Engineer: The target is a bacterial CYTH domain-containing protein: MKNIELKVKINSIRGIAGLLKKLHAKHRGVLKQIDTYYNDKEGRLKIREVNGKYFEKIFYKRPDKESSKISFYTVSKIKKPQLQKEKSFLKKALGEKVIVEKQRELWILKNTRVHLDRVKHLGNFLELETEVEKAGKNAEREHKEIIDQLNLSKYKPFAKSYSDMLMN

The starting nanobody, numbered sequentially, is: QVQLQESGGGLVQPGGSLRLSCAASGSTLLIDLMGWYRQVPGKERELVATINRDGIAYFADSARGRFTISRGNAKNTVYLQMNNLKPEDTAVYYCWSRFLFIDIEETWGQGTQVTVSS

The predicted pose of the binder on its target:
């Protein structure tokens, strides 16, 4: 079953974080993430850097271009001393497509993950993901209640990924 | 604060099937990846399969085509269906979960023995 999601561009991370605090949401911290996407004929290839400390090479491919689902997902851990060699090799061999750099703040409210994102060159975003598996029958109601509690109806929804927005 | 409980291991003949299950409890909204590793005595644990929050699976070469991984309905339970089992699949199978955010947080189950007798 697919989780219920929303992405909106917001004016202020502080304002929303204040509301989350009043709602007794649990703050889980802030990460820095850099995804470097490379040009690849077979699929999507990226290197993900998390907090300058954890690094992964990620490849995924859709077996049917008409399908919205990703059918393969390969992850190779990169040790820190090898990171720049891996990035330089892929840049030289394939070229960089786009770089998505963000700070992501995670809050948990009920059965919903709330991401407050500061995305380089795009601005501030909020993502909700209500876990249908945990919320069950009440998942749609929880999702709508959180939209109301955080006053999100005034913001424009976005369907595109940050990488797609940056490649415009 | 994630806990993992495996079940479904046992003895099976070559060519047979087993279904392993792993139930996650606790802070399960903080899991971004779940899966299975296996370990033959004297060797390192090796990845068998993973499944992410979107239900997208990865399989090691040794498992691809014979094994499937899935998530349980309305529960944080992951299943590994193992078909056409071979003696080299004999190992302790560990459920595993990951949350990569500030740091890597990993949780391992206790392990369940799978024995494929020749």
């Amino acid at each position: 079953m697919k989780n219920i999601e929303l992405k909106v561009k917001i004016n202020s991370i502080r304002g929303i974080a204040g509301l989350l605090k009043k709602l007794h949401a649990k703050h889980r911290g802030v990460l820095k993430q850099i995804d470097t996407y490379y040009n690849d004929k077979e699929g999507r290839l990226k290197i993900r850097e998390v907090n300058g400390k954890y690094f992964e090479k990620i490849f995924y491919k859709r077996p049917d271009k008409e399908s919205s689902k990703i059918s393969f997902y390969t992850v190779s851990k990169i040790k820190k001393p090898q990171l720049q060699k891996e990035k330089s090799f892929l840049k030289k061999a394939l070229g960089e497509k786009v770089i998505v750099e963000k700070q992501r703040e995670l809050w948990i409210l009920k059965n919903t993950r709330v991401h407050l994102d500061r995305v380089k060159h795009l601005g501030n975003f909020l993502e909700l993901e209500t876990e249908v598996e945990k919320a069950g029958k009440n998942a749609e109601r929880e999702h709508k209640e959180i939209i109301d509690q955080l006053n999100l109806s005034k913001y424009k929804p976005f369907a595109k990924s940050y990488s797609d927005m940056l490649m415009n | 604060q994630v806990q993992l409980q495996e079940s479904g291991g046992g003895l099976v003949q070559p060519g047979g099937s087993l279904r392993l299950s792993c139930a996650a409890s606790g802070s399960t909204l903080l899991i971004d990846l779940m899966g299975w590793y296996r370990q033959v005595p004297g060797k390192e644990r090796e990845l068998v399969a993973t499944i992410n929050r979107d239900g997208i699976a990865y399989f090691a070469d040794s498992a691809r085509g014979r094994f499937t991984i899935s998530r349980g309905n309305a529960k944080n339970t992951v299943y590994l269906q193992m078909n056409n089992l071979k003696p080299e699949d004999t190992a302790v199978y560990y459920c595993w979960s990951r949350f990569l955010f500030i740091d890597i947080e990993e949780t391992w189950g206790q392990g369940t023995q799978v024995t494929v007798s020749s």

Analyst: All structures and binding effects here are model predictions, not experimental findings.

Engineer: What does L30F/I56W do?

Analyst: It is predicted to bind far worse. In the parent sequence, CDR1's L30 lies against target R28 and I108, and CDR2's I56 against target I70. Larger rings may crowd these spots, but the variant has no reliable placement, so its contacts are unknown.

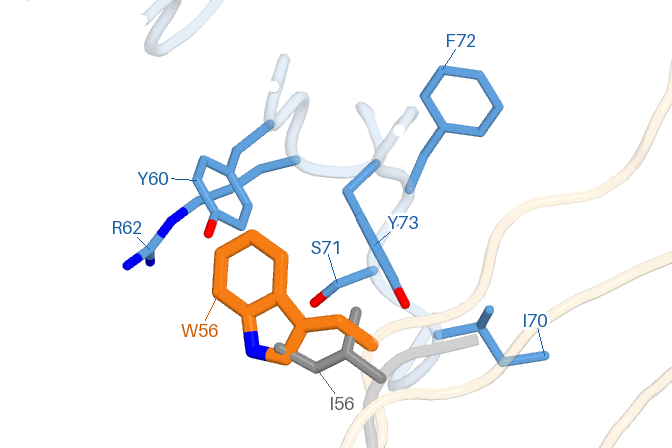
I56W near target I70 and Y73, with the old side chain gray, the new one orange and target residues blue. Here and below, any dashes link polar atoms that lie close in one sampled model; only those that persist from model to model count as bonds in the text.

Engineer: How about L29A/I104K?

Analyst: Predicted binding is sharply reduced. CDR1's L29 contacts target I108, N111 and E131, while CDR3's I104 meets target Y54. Alanine removes nonpolar surface and lysine adds charge. Either could hurt, and the resulting pose is uncertain.

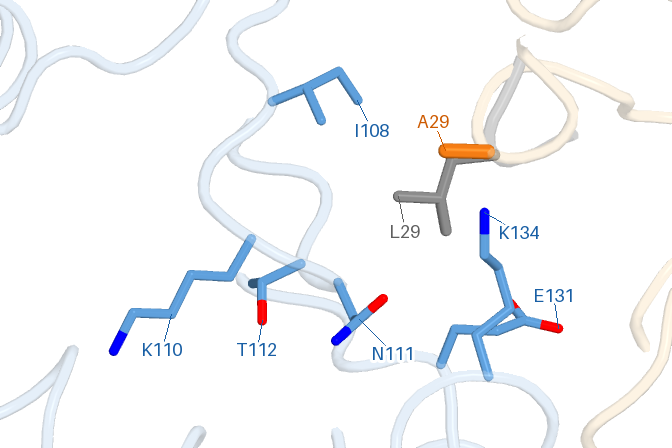
L29A overlaid near target I108, N111 and E131.

Engineer: And the milder I56V/L100M?

Analyst: Predicted affinity decreases. Valine shortens the side chain touching target I70, and methionine is more flexible than CDR3's L100, which rests on target V50 and Y54. Hydrophobicity alone seems insufficient, though no dependable pose shows why.

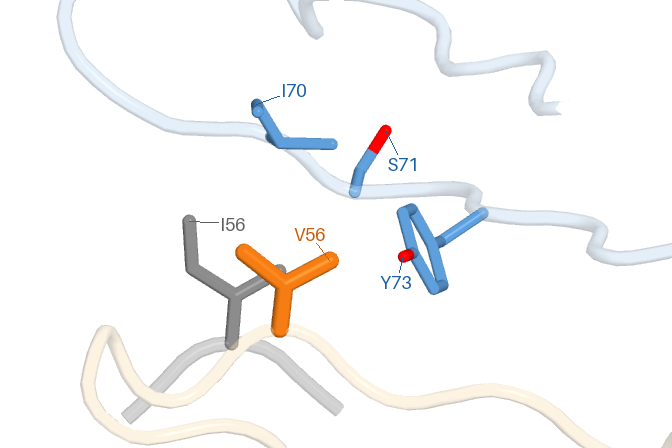
I56V beside target I70, S71 and Y73.

Engineer: What happens with I56Y/I102V?

Analyst: The pair is computed to be unfavorable. Tyrosine brings bulk to the contact with target I70. CDR3's I102 touches target G29 and forms a backbone hydrogen bond to N51, which valine could in principle keep. With the placement unresolved, neither swap can be singled out.

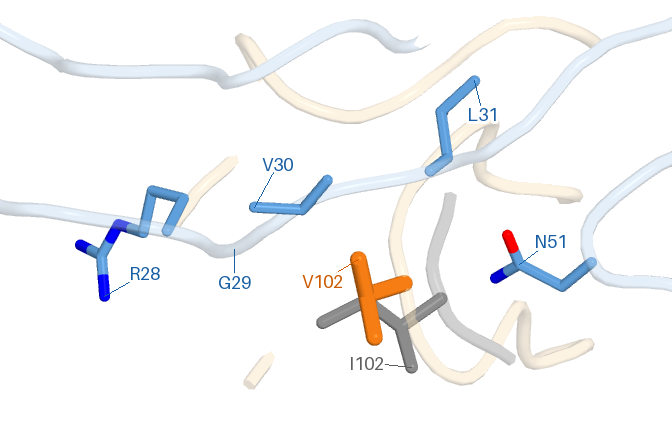
I102V near target G29 and N51.

Engineer: What about Y58E/R98V?

Analyst: It is predicted to bind much more weakly, with no trustworthy pose. CDR2 gives up the ring lying on target Y73 and T74 for an acid, while CDR3 loses the charge that forms a salt bridge with target E56.

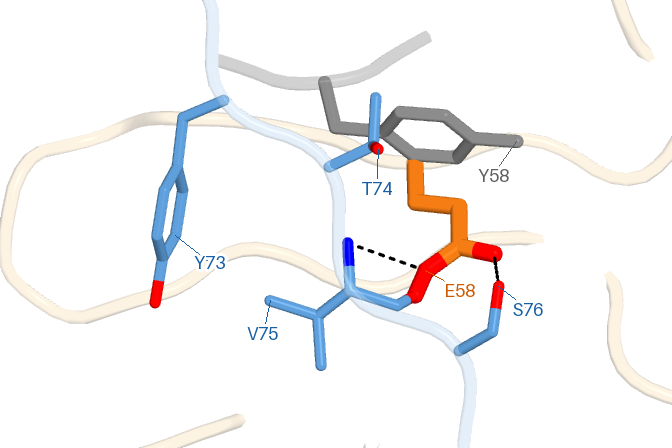
Y58E beside target Y73 and T74.

Engineer: How does L30S/F99L fare?

Analyst: Predicted affinity falls steeply. Serine is small and polar where L30 covers target R28 and I108, and leucine replaces the CDR3 ring on target L106. Lost nonpolar contact is a plausible cause, but the model cannot settle on a pose.

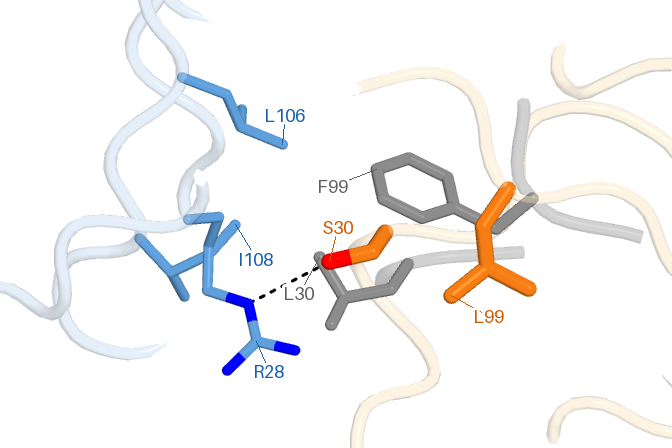
L30S/F99L with target R28, L106 and I108.

Engineer: Suppose the step is I56L/F101Y?

Analyst: Predicted binding is reduced. Leucine reshapes the contact with target I70. CDR3's F101 nestles among target G29, V30, L31, R104 and L106, where an added hydroxyl might lack a partner. The variant's own contacts are uncertain.

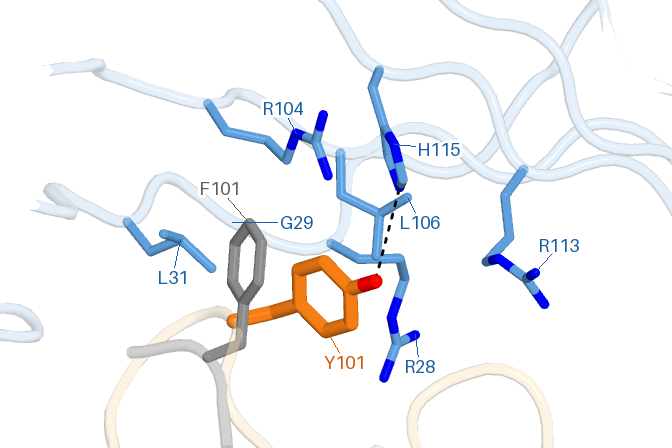
F101Y among target G29, L31, R104 and L106.

Engineer: And I56L/L100I?

Analyst: This is computed to be strongly unfavorable, again without a reliable pose. Since the previous step shares I56L, L100I appears costlier than F101Y in that background. Isoleucine branches nearer the backbone and may fit poorly where leucine meets target V50 and Y54.

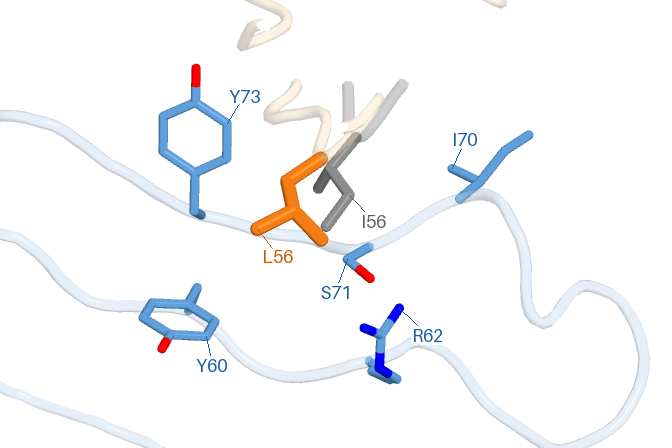
I56L near target I70 and Y73.

Engineer: What does A57P/Y58G do in CDR2?

Analyst: Predicted binding is improved, and this becomes the parent sequence. A57 only grazes the target, whereas P57 rests on target S71 and F72 and makes a backbone hydrogen bond with Y73. G58 gives up tyrosine's packing, but neighboring F59 now contacts target F72 and pairs its backbone with Y73 and V75.

Proline's rigidity and glycine's freedom may together align the binder with this target strand. That apparently outweighs CDR3's losses: L100's contact with target Y54, and the hydrogen bonds from F101 to target N51 and D103 to target Y54.

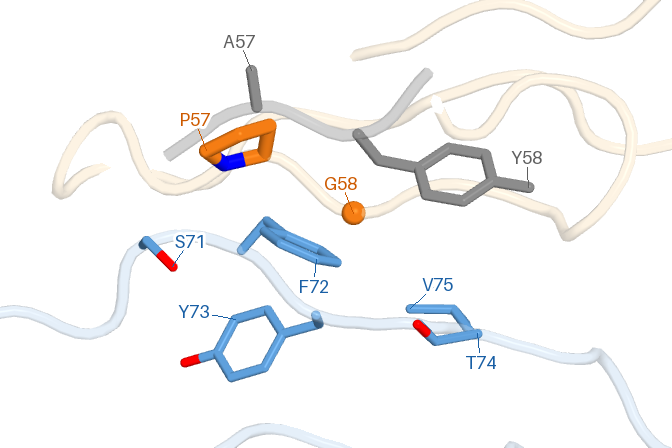
A57P/Y58G along target S71 to V75.

Engineer: Next, L33Q/I104V?

Analyst: Predicted affinity increases, so both swaps carry forward. CDR1's L33 has no consistent target contact, while Q33 brushes target E56. V104 keeps isoleucine's contact with target Y54, and binder L100 picks up target V50. A polar residue may suit the acidic neighbor, but these small changes do not clearly explain the gain.

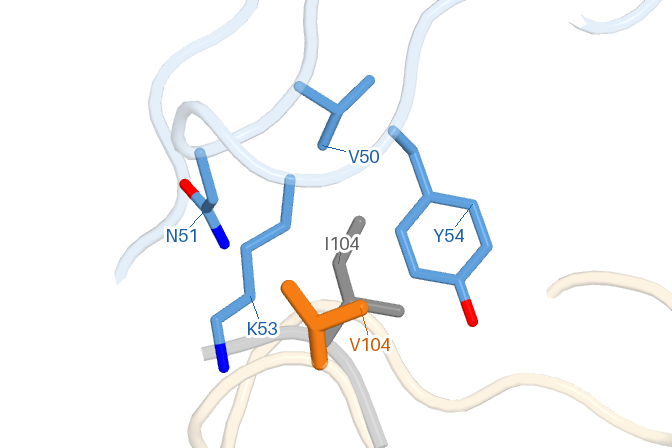
I104V near target V50, N51, K53 and Y54.

Engineer: What about L100F/V104I, which restores that isoleucine?

Analyst: It is predicted to bind more tightly and becomes the parent sequence. L100 contacts target L31 and V50, with a backbone hydrogen bond to N51; F100 instead lies against L31 and L106. Where V104 meets only target Y54, I104 also reaches V50 and N51 and forms a backbone hydrogen bond to K53. The two seem to cover the nonpolar surface better together, though neither is tested alone.

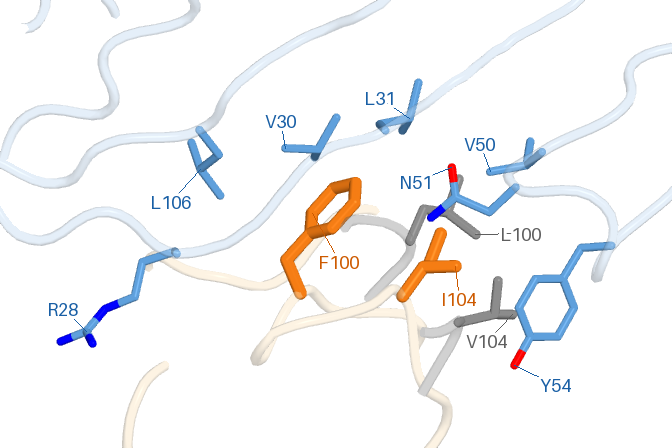
L100F/V104I overlaid near target L31, V50, Y54 and L106.

Engineer: How does N52P/F59H turn out?

Analyst: Predicted binding is greatly reduced, and the nanobody adopts a different pose. CDR2's N52 skims target Y73, while P52 skims R28 instead. H59 retains neither F59's contact with target F72 nor its backbone bonds to Y73 and V75. Proline may distort the loop leading into that pairing.

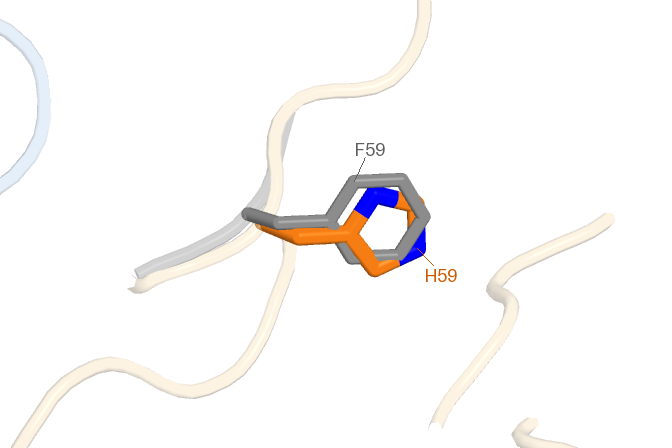
F59H in overlay, with no target residue near enough to draw.

Engineer: And trimming CDR3 with I102A/I104V?

Analyst: Predicted binding is essentially unchanged, and the parent sequence stays. I102's backbone bond with target R28 fades to a glancing contact, and V104 holds none of I104's contacts. Binder E105, however, now leans on target Y54 and hydrogen-bonds to it, which may compensate.

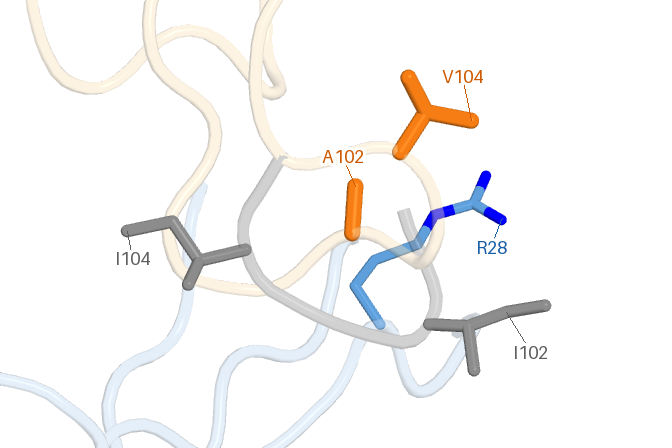
I102A/I104V overlaid, with target R28.

Engineer: What if F59H comes with R98V?

Analyst: That is predicted to bind worse. H59 keeps the backbone bonds to target Y73 and V75, suggesting that histidine alone does not explain their earlier loss, but it leaves F72. V98 loses arginine's salt bridge to target E56 and contact with Y54, while also removing a like charge near K77. Binder I56 slips off target I70, and I104 gains contact with target K53. The losses seem to dominate.

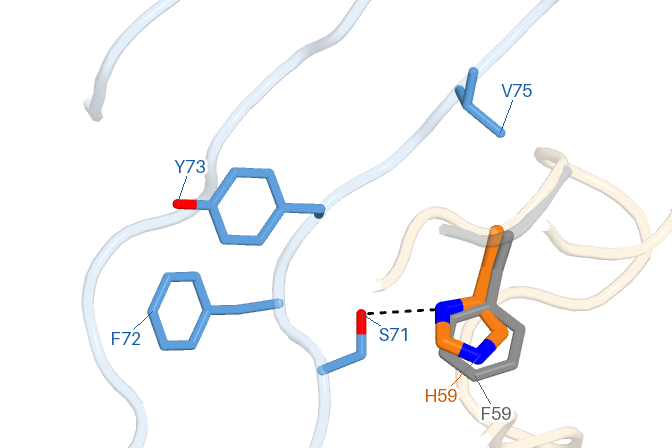
F59H beside target F72, Y73 and V75.

Engineer: What comes of G58A/F100I?

Analyst: Predicted affinity drops sharply, leaving no dependable pose. G58 hardly contacts target Y73 and V75, so alanine could matter by restricting the backbone. Isoleucine removes the ring against target L31 and L106, and may again be the wrong shape for binder position 100.

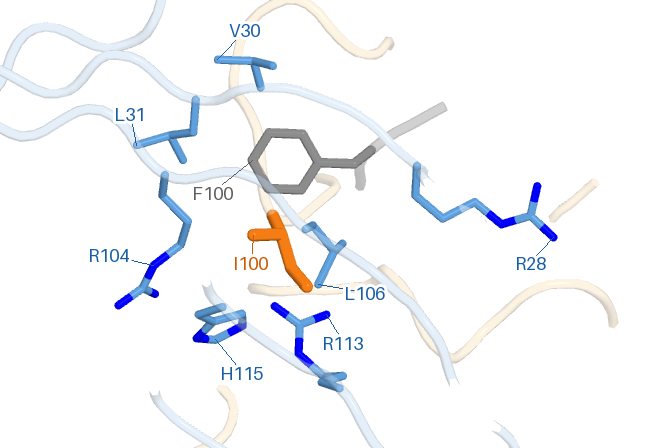
F100I overlaid near target L31 and L106.

Engineer: And R53S/D103S?

Analyst: The pair is computed to be highly unfavorable. CDR2's R53 forms salt bridges with target E129 and E131, despite the like charge of nearby R113. CDR3's D103 pairs with target K53 and hydrogen-bonds to N51. Serines cannot supply either charge, a likely cause, although the variant's placement is unclear.

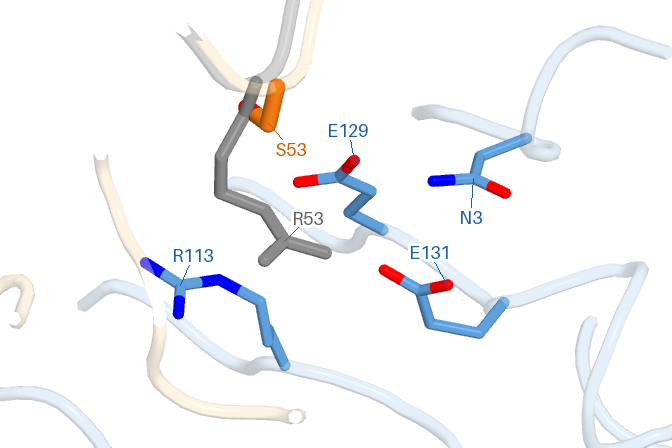
R53S overlaid near target R113, E129 and E131.

Engineer: What about F59G/I104S?

Analyst: It is predicted to bind far more weakly. G59 loses F59's hold on target F72, Y73 and V75, and S104 loses I104's on V50, N51, K53 and Y54. The pose shifts, separating binder L30 from target I108, framework E44 from target K79, and framework L47 from target V75. Shrinking both side chains probably removes too much support.

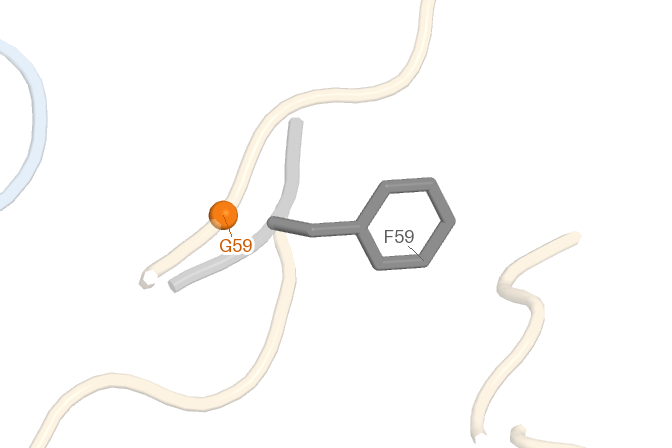
F59G in overlay, with no target residue within drawing range.

Engineer: Which design is best overall?

Analyst: The one carrying L33Q/A57P/Y58G/L100F. It is predicted to bind far better than the start, with a confidently modelled interface: QVQLQESGGGLVQPGGSLRLSCAASGSTLLIDQMGWYRQVPGKERELVATINRDGIPGFADSARGRFTISRGNAKNTVYLQMNNLKPEDTAVYYCWSRFFFIDIEETWGQGTQVTVSS

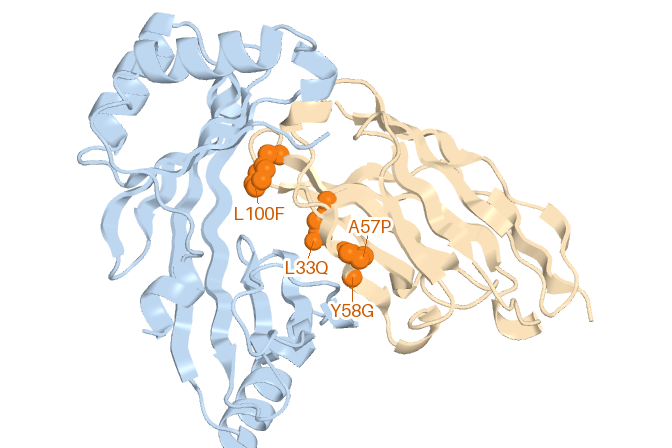
The final complex, with the target pale blue, the binder pale orange and side chains differing from the start as orange spheres.

Engineer: What does this target want from a binder?

Analyst: The predictions favor backbone pairing with target Y73 and V75, provided by binder P57 and F59 with glycine between them, and a phenylalanine ring against target F72. They favor hydrophobic side chains at binder 29 and 30 around target I108, isoleucine at 56 on target I70, an aromatic ring at 100 on target L31 and L106, and isoleucine or valine at 104, near target Y54. Complementary charges complete the interface: binder R53 with target E129 and E131, R98 with target E56, D103 with target K53, and E44 with target K79.

They disfavor stripping charge from 53, 98 or 103, putting small or polar residues at the hydrophobic contacts, proline at 52, and isoleucine at 100. Because every swap comes paired with another, these preferences for individual positions remain inferences.